# Antibody substitutions at a helix-and-loop surface of a Nitrosopumilus output domain

The binder covers a surface of the Nitrosopumilus output domain-containing protein where several helices and their connecting loops present acidic, basic and aromatic side chains. It is an antibody Fv. All structures and binding outcomes described here are computed rather than measured.

Target sequence: MENYTVKRALVAVIIERTLNEFGKAEYREVENRLESEYGIYFTDCLENPEYFKRVIQDIYGNAHKQILEKINDYLGELREQKDYSDFIKILEHTN

Starting Fv: VH: QVQLVESGGGVVKPGGSLRVSCVVSGFTFSSYLMHWVRQAPGKGLEWVSSIAKYGDLKNYAESVKGRFTISRDNAKNSLYLQMNSLRAEDTAVYYCARYRKLKNGIFVMDPWGQGTLVTVSS VL: QAVVTQPPSVSGAPGQRVIISCTGSGSSIFASAKVHWYQQLPGTAPKLLIYGNSYRASGVPDRFSGSKSGTSASLAITGLQAEDEADYYCQSRGEGGTYVFGGGTKLTVL

Predicted complex (target, then binder):
């Protein structure tokens, strides 16, 4: 439980840092879309990966794959932990 | 002009069930996340539940989780709250509210309906 | 769990200034979140008054103002008038896509 709160915060920071590197305008658009469509924030993305994925796919199109690569890069060794690996699996799943 | 009209309130015994509805007009219902907020007599406001515009994400206050179900029918401009296993503490006026973005990019509950009274009494 | 606390009541005479406080505890979310204020006149639904800590909703007079610093937000009402007698609620976000209201403050105008 305490560990999960830290994981939520870390994922939020990684997402925000990643999105800012790709552009502040798009970062703000992702933030707005998460709130307008789902009532969620970057701190809620760990437990809501499918909704985060929909938003970044819609905003970035094919470039969303580069977003996922950077998130993976920032997670590094943490990807081996279940909560982070489950998060990434959902983001990487293609229909 | 934007309108939200709740209905379906009434008196029900503890353990019973009731569904309240909110019918909207004057805006594109399917574009907005919606809220239920309740107010027990003489008490403050308590957020109850929200539903995403396509119904694909629903959130609940801990006090109602497992007993209440929020839903929507975008074709009928209607928001619903199914309340099961009702308790005395669920007695309240139930308001629906639209979640919208103002000019500064800030989201608020605006406007609210007039509310519908649910009384849970033996 | 996020808790938002308000005084249960405040009072003032016409023309005076009153302040209604809103304090967050039990979670770090309040410090970084926006605070909104709703006015509820007797027998009516709540109506948006102040949003984003300090912006006035359309039609709200200048004598209403809001501010926020850290875990504390305030609604100030100057030039108090009889029609200001109402309940006032602050509202912020909670964890996991949830929302939290303060307990409400009854303003009495003497």
């Amino acid at each position: 439980m305490e560990n999960y709160t830290v994981k939520r915060a870390l994922v939020a920071v990684i997402i925000e840092r990643t999105l800012n590197e790709f552009g502040k305008a798009e970062y703000r658009e992702v933030e707005n879309r998460l709130e307008s469509e789902y009532g969620i924030y970057f701190t809620d993305c760990l437990e809501n990966p499918e909704y985060f994925k929909r938003v970044i796919q819609d905003i970035y199109g094919n470039a969303h794959k580069q977003i996922l690569e950077k998130i993976n890069d920032y997670l590094g060794e943490l990807r081996e932990q279940k909560d982070y690996s489950d998060f990434i699996k959902i983001l990487e799943h293609t229909n | 002009q934007v309108q939200l009209v709740e209905s379906g309130g009434g008196v029900v015994k503890p353990g019973g069930s009731l569904r309240v509805s909110c019918v909207v007009s004057g805006f594109t219902f399917s574009s907005y996340l919606m809220h239920w907020v309740r107010q027990a007599p003489g008490k403050g406001l308590e957020w109850v539940s929200s539903i995403a515009k396509y119904g694909d994400l629903k959130n609940y206050a801990e006090s109602v989780k497992g007993r209440f179900t929020i839903s929507r029918d975008n074709a009928k401009n209607s928001l619903y709250l199914q309340m099961n296993s009702l308790r005395a503490e669920d007695t309240a006026v139930y308001y629906c509210a639209r979640y919208r973005k103002l000019k500064n990019g800030i989201f608020v509950m605006d406007p609210w309906g007039q509310g519908t009274l649910v009384t849970v009494s033996s | 769990q996020a808790v938002v606390t308000q005084p249960p009541s405040v009072s003032g005479a016409p023309g005076q200034r009153v302040i209604i406080s809103c304090t967050g505890s039990g979670s770090s979310i309040f410090a970084s979140a926006k605070v909104h204020w709703y006015q509820q006149l007797p027998g009516t639904a709540p109506k948006l008054l102040i949003y984003g800590n300090s912006y006035r909703a359309s039609g709200v007079p200048d004598r209403f103002s809001g501010s926020k610093s850290g875990t504390s937000a305030s609604l100030a009402i100057t030039g108090l008038q009889a029609e200001d007698e109402a309940d006032y609620y602050c509202q912020s976000r909670g964890e996991g896509g949830t929302y939290v209201f303060g307990g409400g403050t009854k303003l009495t105008v003497l």

Heavy- and light-chain positions carry the prefixes H: and L: and are numbered sequentially along each chain; residues without a prefix belong to the target. Initially, CDR-H1 and CDR-H2 meet Glu37, Tyr38, Tyr51 and Arg54, CDR-H3 meets Glu35 and Ser36, and CDR-L3 meets Gly39, Tyr41 and Asp44. Each mutant is built on the running best, beginning with the starting Fv.

## H:L33F

H:Leu33, in CDR-H1, packs against Tyr38. With H:L33F, the Fv is predicted to bind the target far more loosely, and the leucine is kept. The mutant has no reliable modelled pose, so the cause is uncertain, but a rigid phenyl ring may not fit the space beside Tyr38.

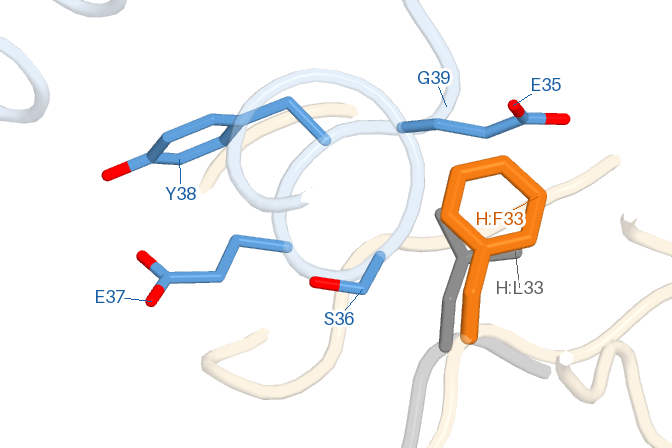
H:L33F beside Glu37, Tyr38 and Gly39, with the old side chain in gray, the new in orange and target residues in blue. The close-ups each come from a single predicted structure, whose polar contacts are dashed; the text counts only contacts that most of the models share.

## H:I106V + L:G96F

H:Ile106, in CDR-H3, makes no persistent target contact, while L:Gly96, in CDR-L3, hydrogen-bonds to Asp44 through its backbone. Predicted affinity rises, and this mutant becomes the running best.

H:Val106 also stays clear of the target. L:Phe96 retains the backbone bond and packs against Arg8 and Glu47. The ring probably contributes by covering surface that glycine leaves bare, although the paired substitutions cannot be credited separately.

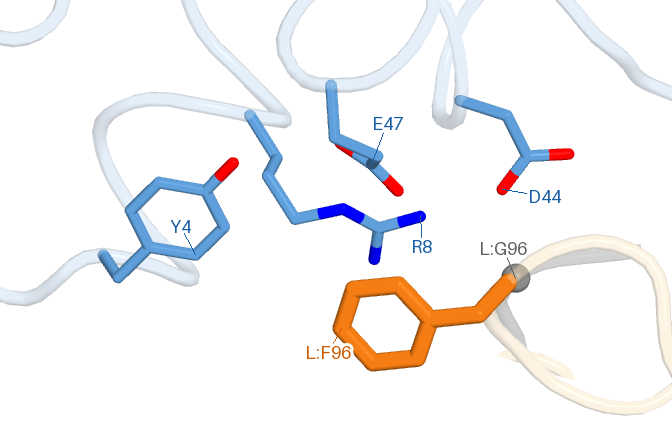
L:G96F with Tyr4, Arg8, Asp44 and Glu47.

## H:K101I + L:E95Q

H:Lys101, in CDR-H3, grazes Asn32, and L:Glu95, in CDR-L3, lightly touches Arg8 and Asp44. The variant behaves in the prediction as a compromised binder and is set aside.

H:Ile101 still only grazes Asn32, whereas L:Gln95 packs against Arg8. That packing may not repay the loss of a negative charge near the arginine, or the lysine's polar tip may be missed.

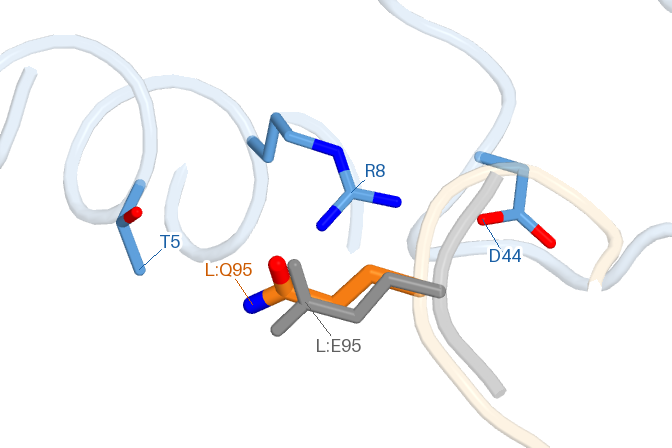
L:E95Q with Thr5, Arg8 and Asp44.

## H:L57P

H:Leu57, in CDR-H2, lies against Tyr38 and Tyr51. Judged against the running best, the mutant's modelled hold is neither clearly firmer nor looser, and leucine stays.

Proline packs on the same tyrosines. However, H:Leu33 loses Tyr38, and H:Asp56 loses its backbone hydrogen bond to Tyr51 and its salt bridge with Arg54. The contacts do not explain why these losses cost so little.

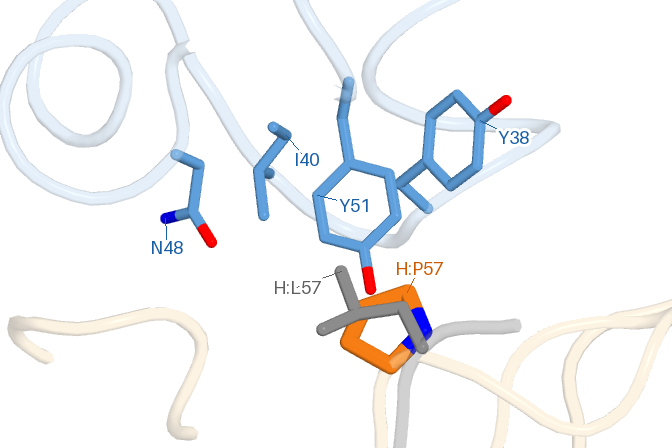
H:L57P with Tyr38, Ile40, Asn48 and Tyr51.

## H:K53I

H:Lys53, in CDR-H2, packs against Glu37 and forms a salt bridge with it. Versus the running best, the mutant is predicted to be much the stronger binder, and it is carried forward.

Isoleucine gives up the salt bridge but still packs on Glu37, and the two backbones now share a hydrogen bond. Elsewhere, H:Lys101 settles against Asn32. Exposed salt bridges often contribute little because water competes for both charges, so a closer fit here plausibly outweighs the ion pair.

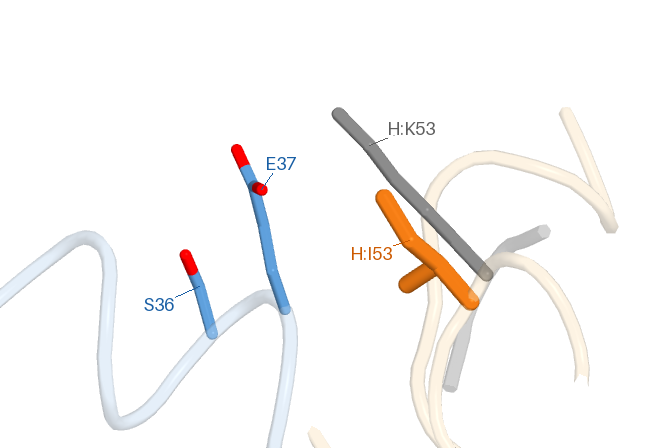
H:K53I with Ser36 and Glu37.

## H:I53L

H:Ile53 now supplies both packing and a backbone hydrogen bond at Glu37. Carrying its isomer leucine, the Fv is expected to be a weaker binder, so isoleucine remains.

Leucine makes the same contacts, which therefore do not account for the difference. Isoleucine branches closer to the backbone and may fill the space or steady the loop better.

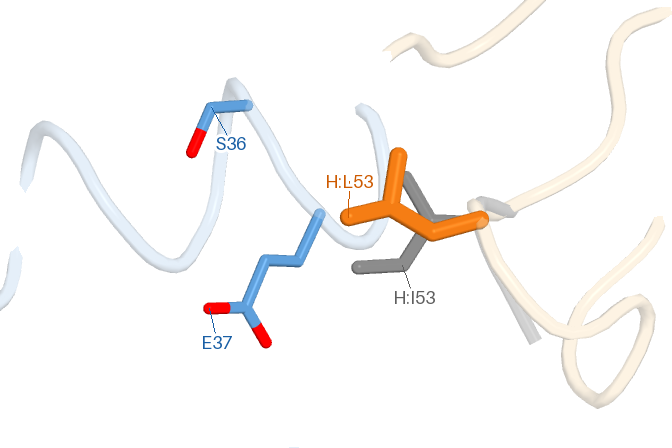
H:I53L with Ser36 and Glu37.

## H:F107M + L:F96M

H:Phe107, in CDR-H3, rests on Glu35 and Ser36, while L:Phe96 now covers Tyr4, Arg8 and Glu47. With both replaced by methionine, the Fv is predicted to bind more loosely, and neither substitution is retained.

H:Met107 preserves its packing, but L:Met96 only brushes Arg8, Asp44 and Glu47. H:Lys101 also loses its packing and a hydrogen bond at Asn32. A flexible thioether seems a poor replacement for a flat ring at one or both sites.

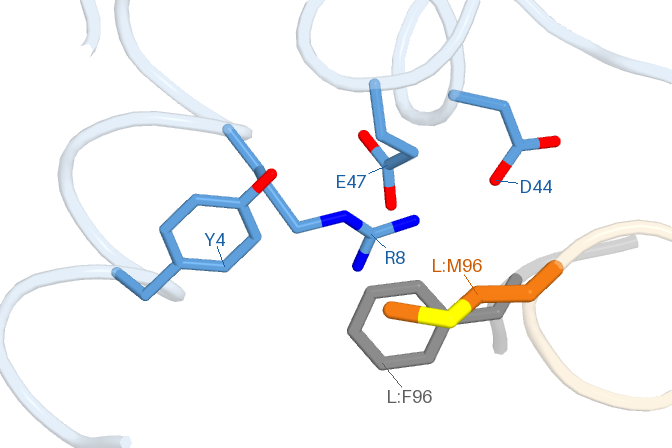
L:F96M with Tyr4, Arg8, Asp44 and Glu47.

## H:K101Q + H:F107A

H:Lys101 packs against and hydrogen-bonds to Asn32, one helical turn from where H:Phe107 meets Glu35 and Ser36. Computed affinity falls for this mutant, leaving the running best unchanged.

H:Gln101 makes only glancing contact with Asn32 and Ser36. H:Ala107 still packs on Glu35 and Ser36, while H:Leu33 gains contact with Glu37 and H:Tyr99 with Ser36. These additions apparently fail to offset the smaller side chain at H:107, the lost hydrogen bond, or both.

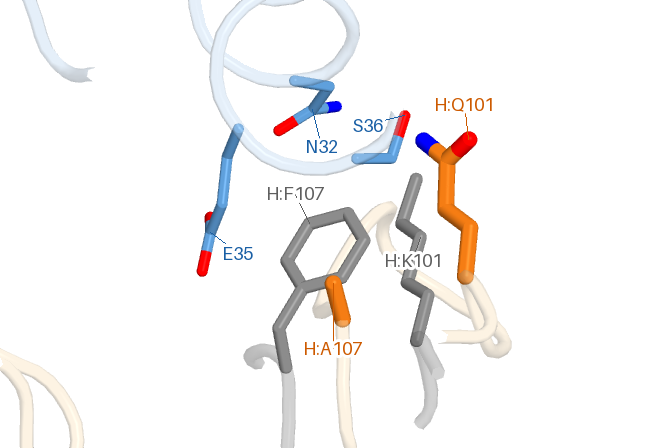
H:K101Q + H:F107A with Asn32, Glu35 and Ser36.

## H:K101Y + L:G97H

H:Lys101 engages Asn32, and L:Gly97, in CDR-L3, just reaches Gly39 and Asp44. The variant is modelled as roughly equivalent to the running best and is not adopted.

H:Tyr101 scarcely meets Asn32, but H:Phe107 now packs there, and L:His97 packs against Ile40 and Asp44. Gains and losses may cancel, or neither substitution may matter much.

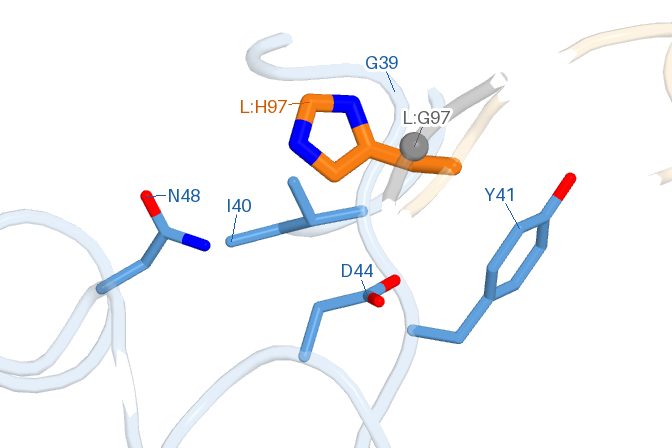
L:G97H with Gly39, Ile40, Tyr41, Asp44 and Asn48.

## H:F107N + L:Y99L

H:Phe107 packs on Glu35 and Ser36, and L:Tyr99, in CDR-L3, hydrogen-bonds to the backbone of Gly39. The mutant's predicted hold on the target is looser, and both aromatic residues stay.

H:Asn107 keeps the packing and adds a hydrogen bond to Glu35, but H:Lys101 loses its bond to Asn32. L:Leu99, lacking a side-chain donor, makes no lasting contact. Losing the Gly39 bond or the ring at H:107 could each explain the decline.

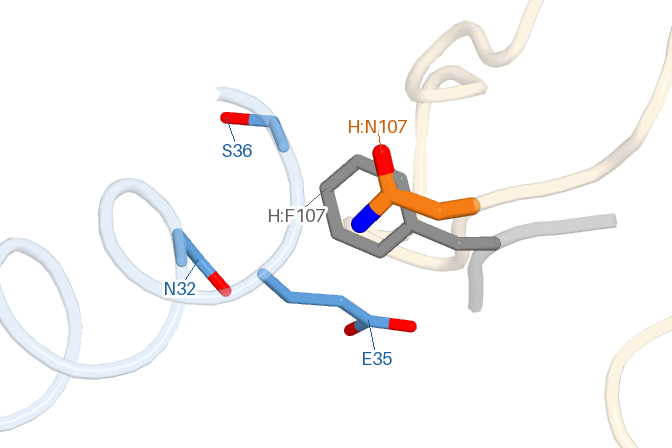
H:F107N with Asn32, Glu35 and Ser36.

## H:F107R

Here H:Phe107, the ring over Glu35 and Ser36, is replaced alone. Versus the running best, the arginine mutant is predicted to be by far the weaker binder and is discarded.

No dependable pose emerges. Although Glu35 offers an opposite charge, the position may be too enclosed for a long, strongly hydrated side chain. A preference for phenylalanine would also fit the methionine, alanine and asparagine mutants.

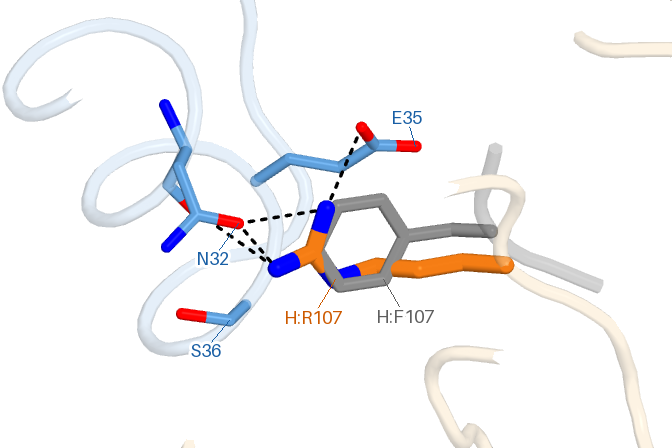
H:F107R with Asn32, Glu35 and Ser36.

## H:Y54R

H:Tyr54, in CDR-H2, makes only marginal contact with Glu37, Tyr38 and the target's Arg54. Carrying arginine here, the Fv is expected to be a stronger binder, and it becomes the running best.

H:Arg54 forms a salt bridge with Glu37 and a hydrogen bond to Tyr38. These apparently outweigh repulsion from the target's nearby Arg33 and Arg54. Glu37 thus regains a charged partner while keeping its contact with H:Ile53.

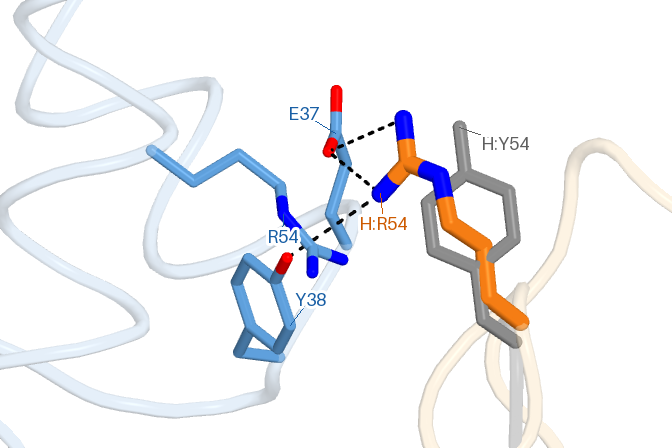
H:Y54R with the target's Glu37, Tyr38 and Arg54.

## H:I53A

H:Ile53 packs on Glu37 and bonds to it backbone to backbone. With alanine, the Fv is predicted to bind far more loosely, and isoleucine is retained.

The backbone bond survives, but the packing disappears. H:Arg54 loses its bond to Tyr38 and gains a salt bridge with Asp58, while H:Asp56 packs against and bonds to Tyr38. Together with the leucine result, this suggests that both side-chain bulk and shape matter at H:53.

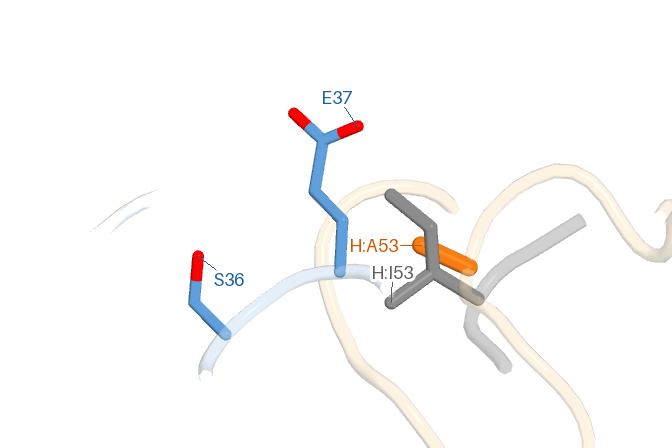
H:I53A with Ser36 and Glu37.

## H:R54V + L:G97N

H:Arg54 pairs with Glu37 and bonds to Tyr38, while L:Gly97 skims Gly39 and Asp44. Predicted affinity falls sharply, and the mutant is set aside.

H:Val54 has no stable target contact, and L:Asn97 packs against Asp44. Loss of the arginine is the likelier cause, given its earlier benefit alone, but the asparagine may also contribute.

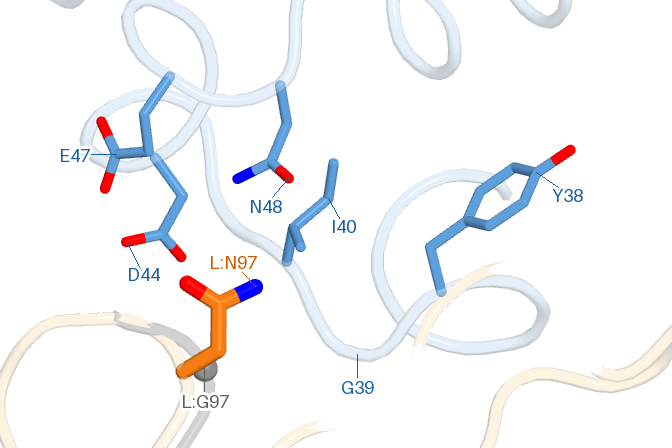
L:G97N with Tyr38, Gly39, Ile40, Asp44, Glu47 and Asn48.

## L:E95D + L:Y99R

L:Glu95 by now has no consistent target contact, and L:Tyr99 bonds to the Gly39 backbone. The variant behaves computationally as an improved binder and becomes the running best.

L:Asp95 forms a salt bridge with Arg8, and L:Arg99 keeps the Gly39 bond while packing against Tyr41. L:Arg93 gains a hydrogen bond to Thr43, and the backbones of L:Phe96 and L:Gly97 bond to Asp44. The whole loop appears better seated, though neither substitution is tested alone.

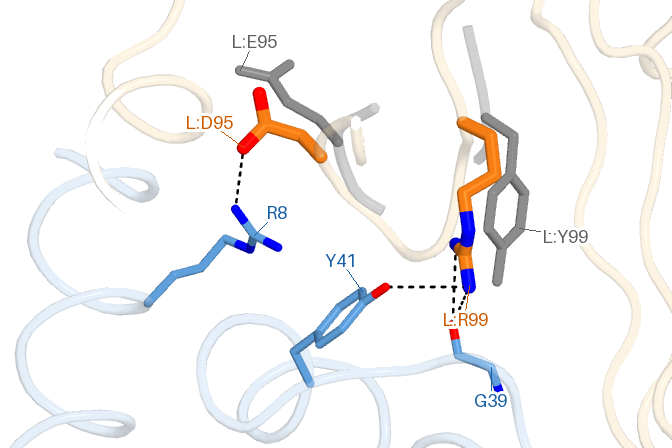
L:E95D + L:Y99R with Arg8, Gly39 and Tyr41.

## The resulting design

The best design overall carries H:K53I + H:Y54R + H:I106V + L:E95D + L:G96F + L:Y99R. It is predicted to bind far better than the starting Fv, with a confidently modelled interface.

Final Fv: VH: QVQLVESGGGVVKPGGSLRVSCVVSGFTFSSYLMHWVRQAPGKGLEWVSSIAIRGDLKNYAESVKGRFTISRDNAKNSLYLQMNSLRAEDTAVYYCARYRKLKNGVFVMDPWGQGTLVTVSS VL: QAVVTQPPSVSGAPGQRVIISCTGSGSSIFASAKVHWYQQLPGTAPKLLIYGNSYRASGVPDRFSGSKSGTSASLAITGLQAEDEADYYCQSRGDFGTRVFGGGTKLTVL

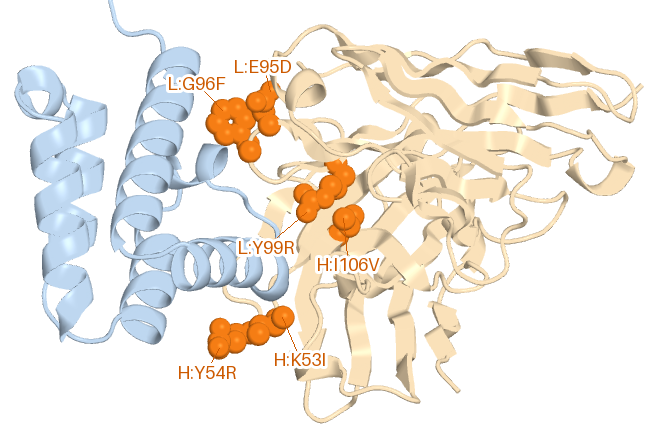
The final complex, with the target in pale blue, the binder in pale orange and side chains that differ from the start as orange spheres.

## What the target wants from a binder

On the heavy chain, the predictions favor isoleucine at H:53 against Glu37, with the positive charge supplied by arginine at H:54. They favor leucine at H:33 against Tyr38 and phenylalanine at H:107 over Glu35 and Ser36. H:Ala52, H:Asp56 and H:Leu57 complete the contact with Tyr38, Tyr51 and Arg54, while H:Tyr99 bonds to Glu35 and Tyr41, and H:Lys101 to Asn32.

On the light chain, where the evidence comes from paired substitutions, they favor aspartate at L:95 facing Arg8, an aromatic ring at L:96 across Tyr4, Arg8 and Glu47, and a donor such as arginine at L:99 for the Gly39 backbone. L:Arg93 adds contact with Tyr41 and Thr43.

The clearest things to avoid are phenylalanine at H:33, arginine at H:107, and shortening or reshaping H:Ile53. Replacing H:Arg54 with a small nonpolar residue is probably costly too. Across this surface, the predictions favor side chains that fit closely, and a nearby opposite charge does not by itself justify a charged residue.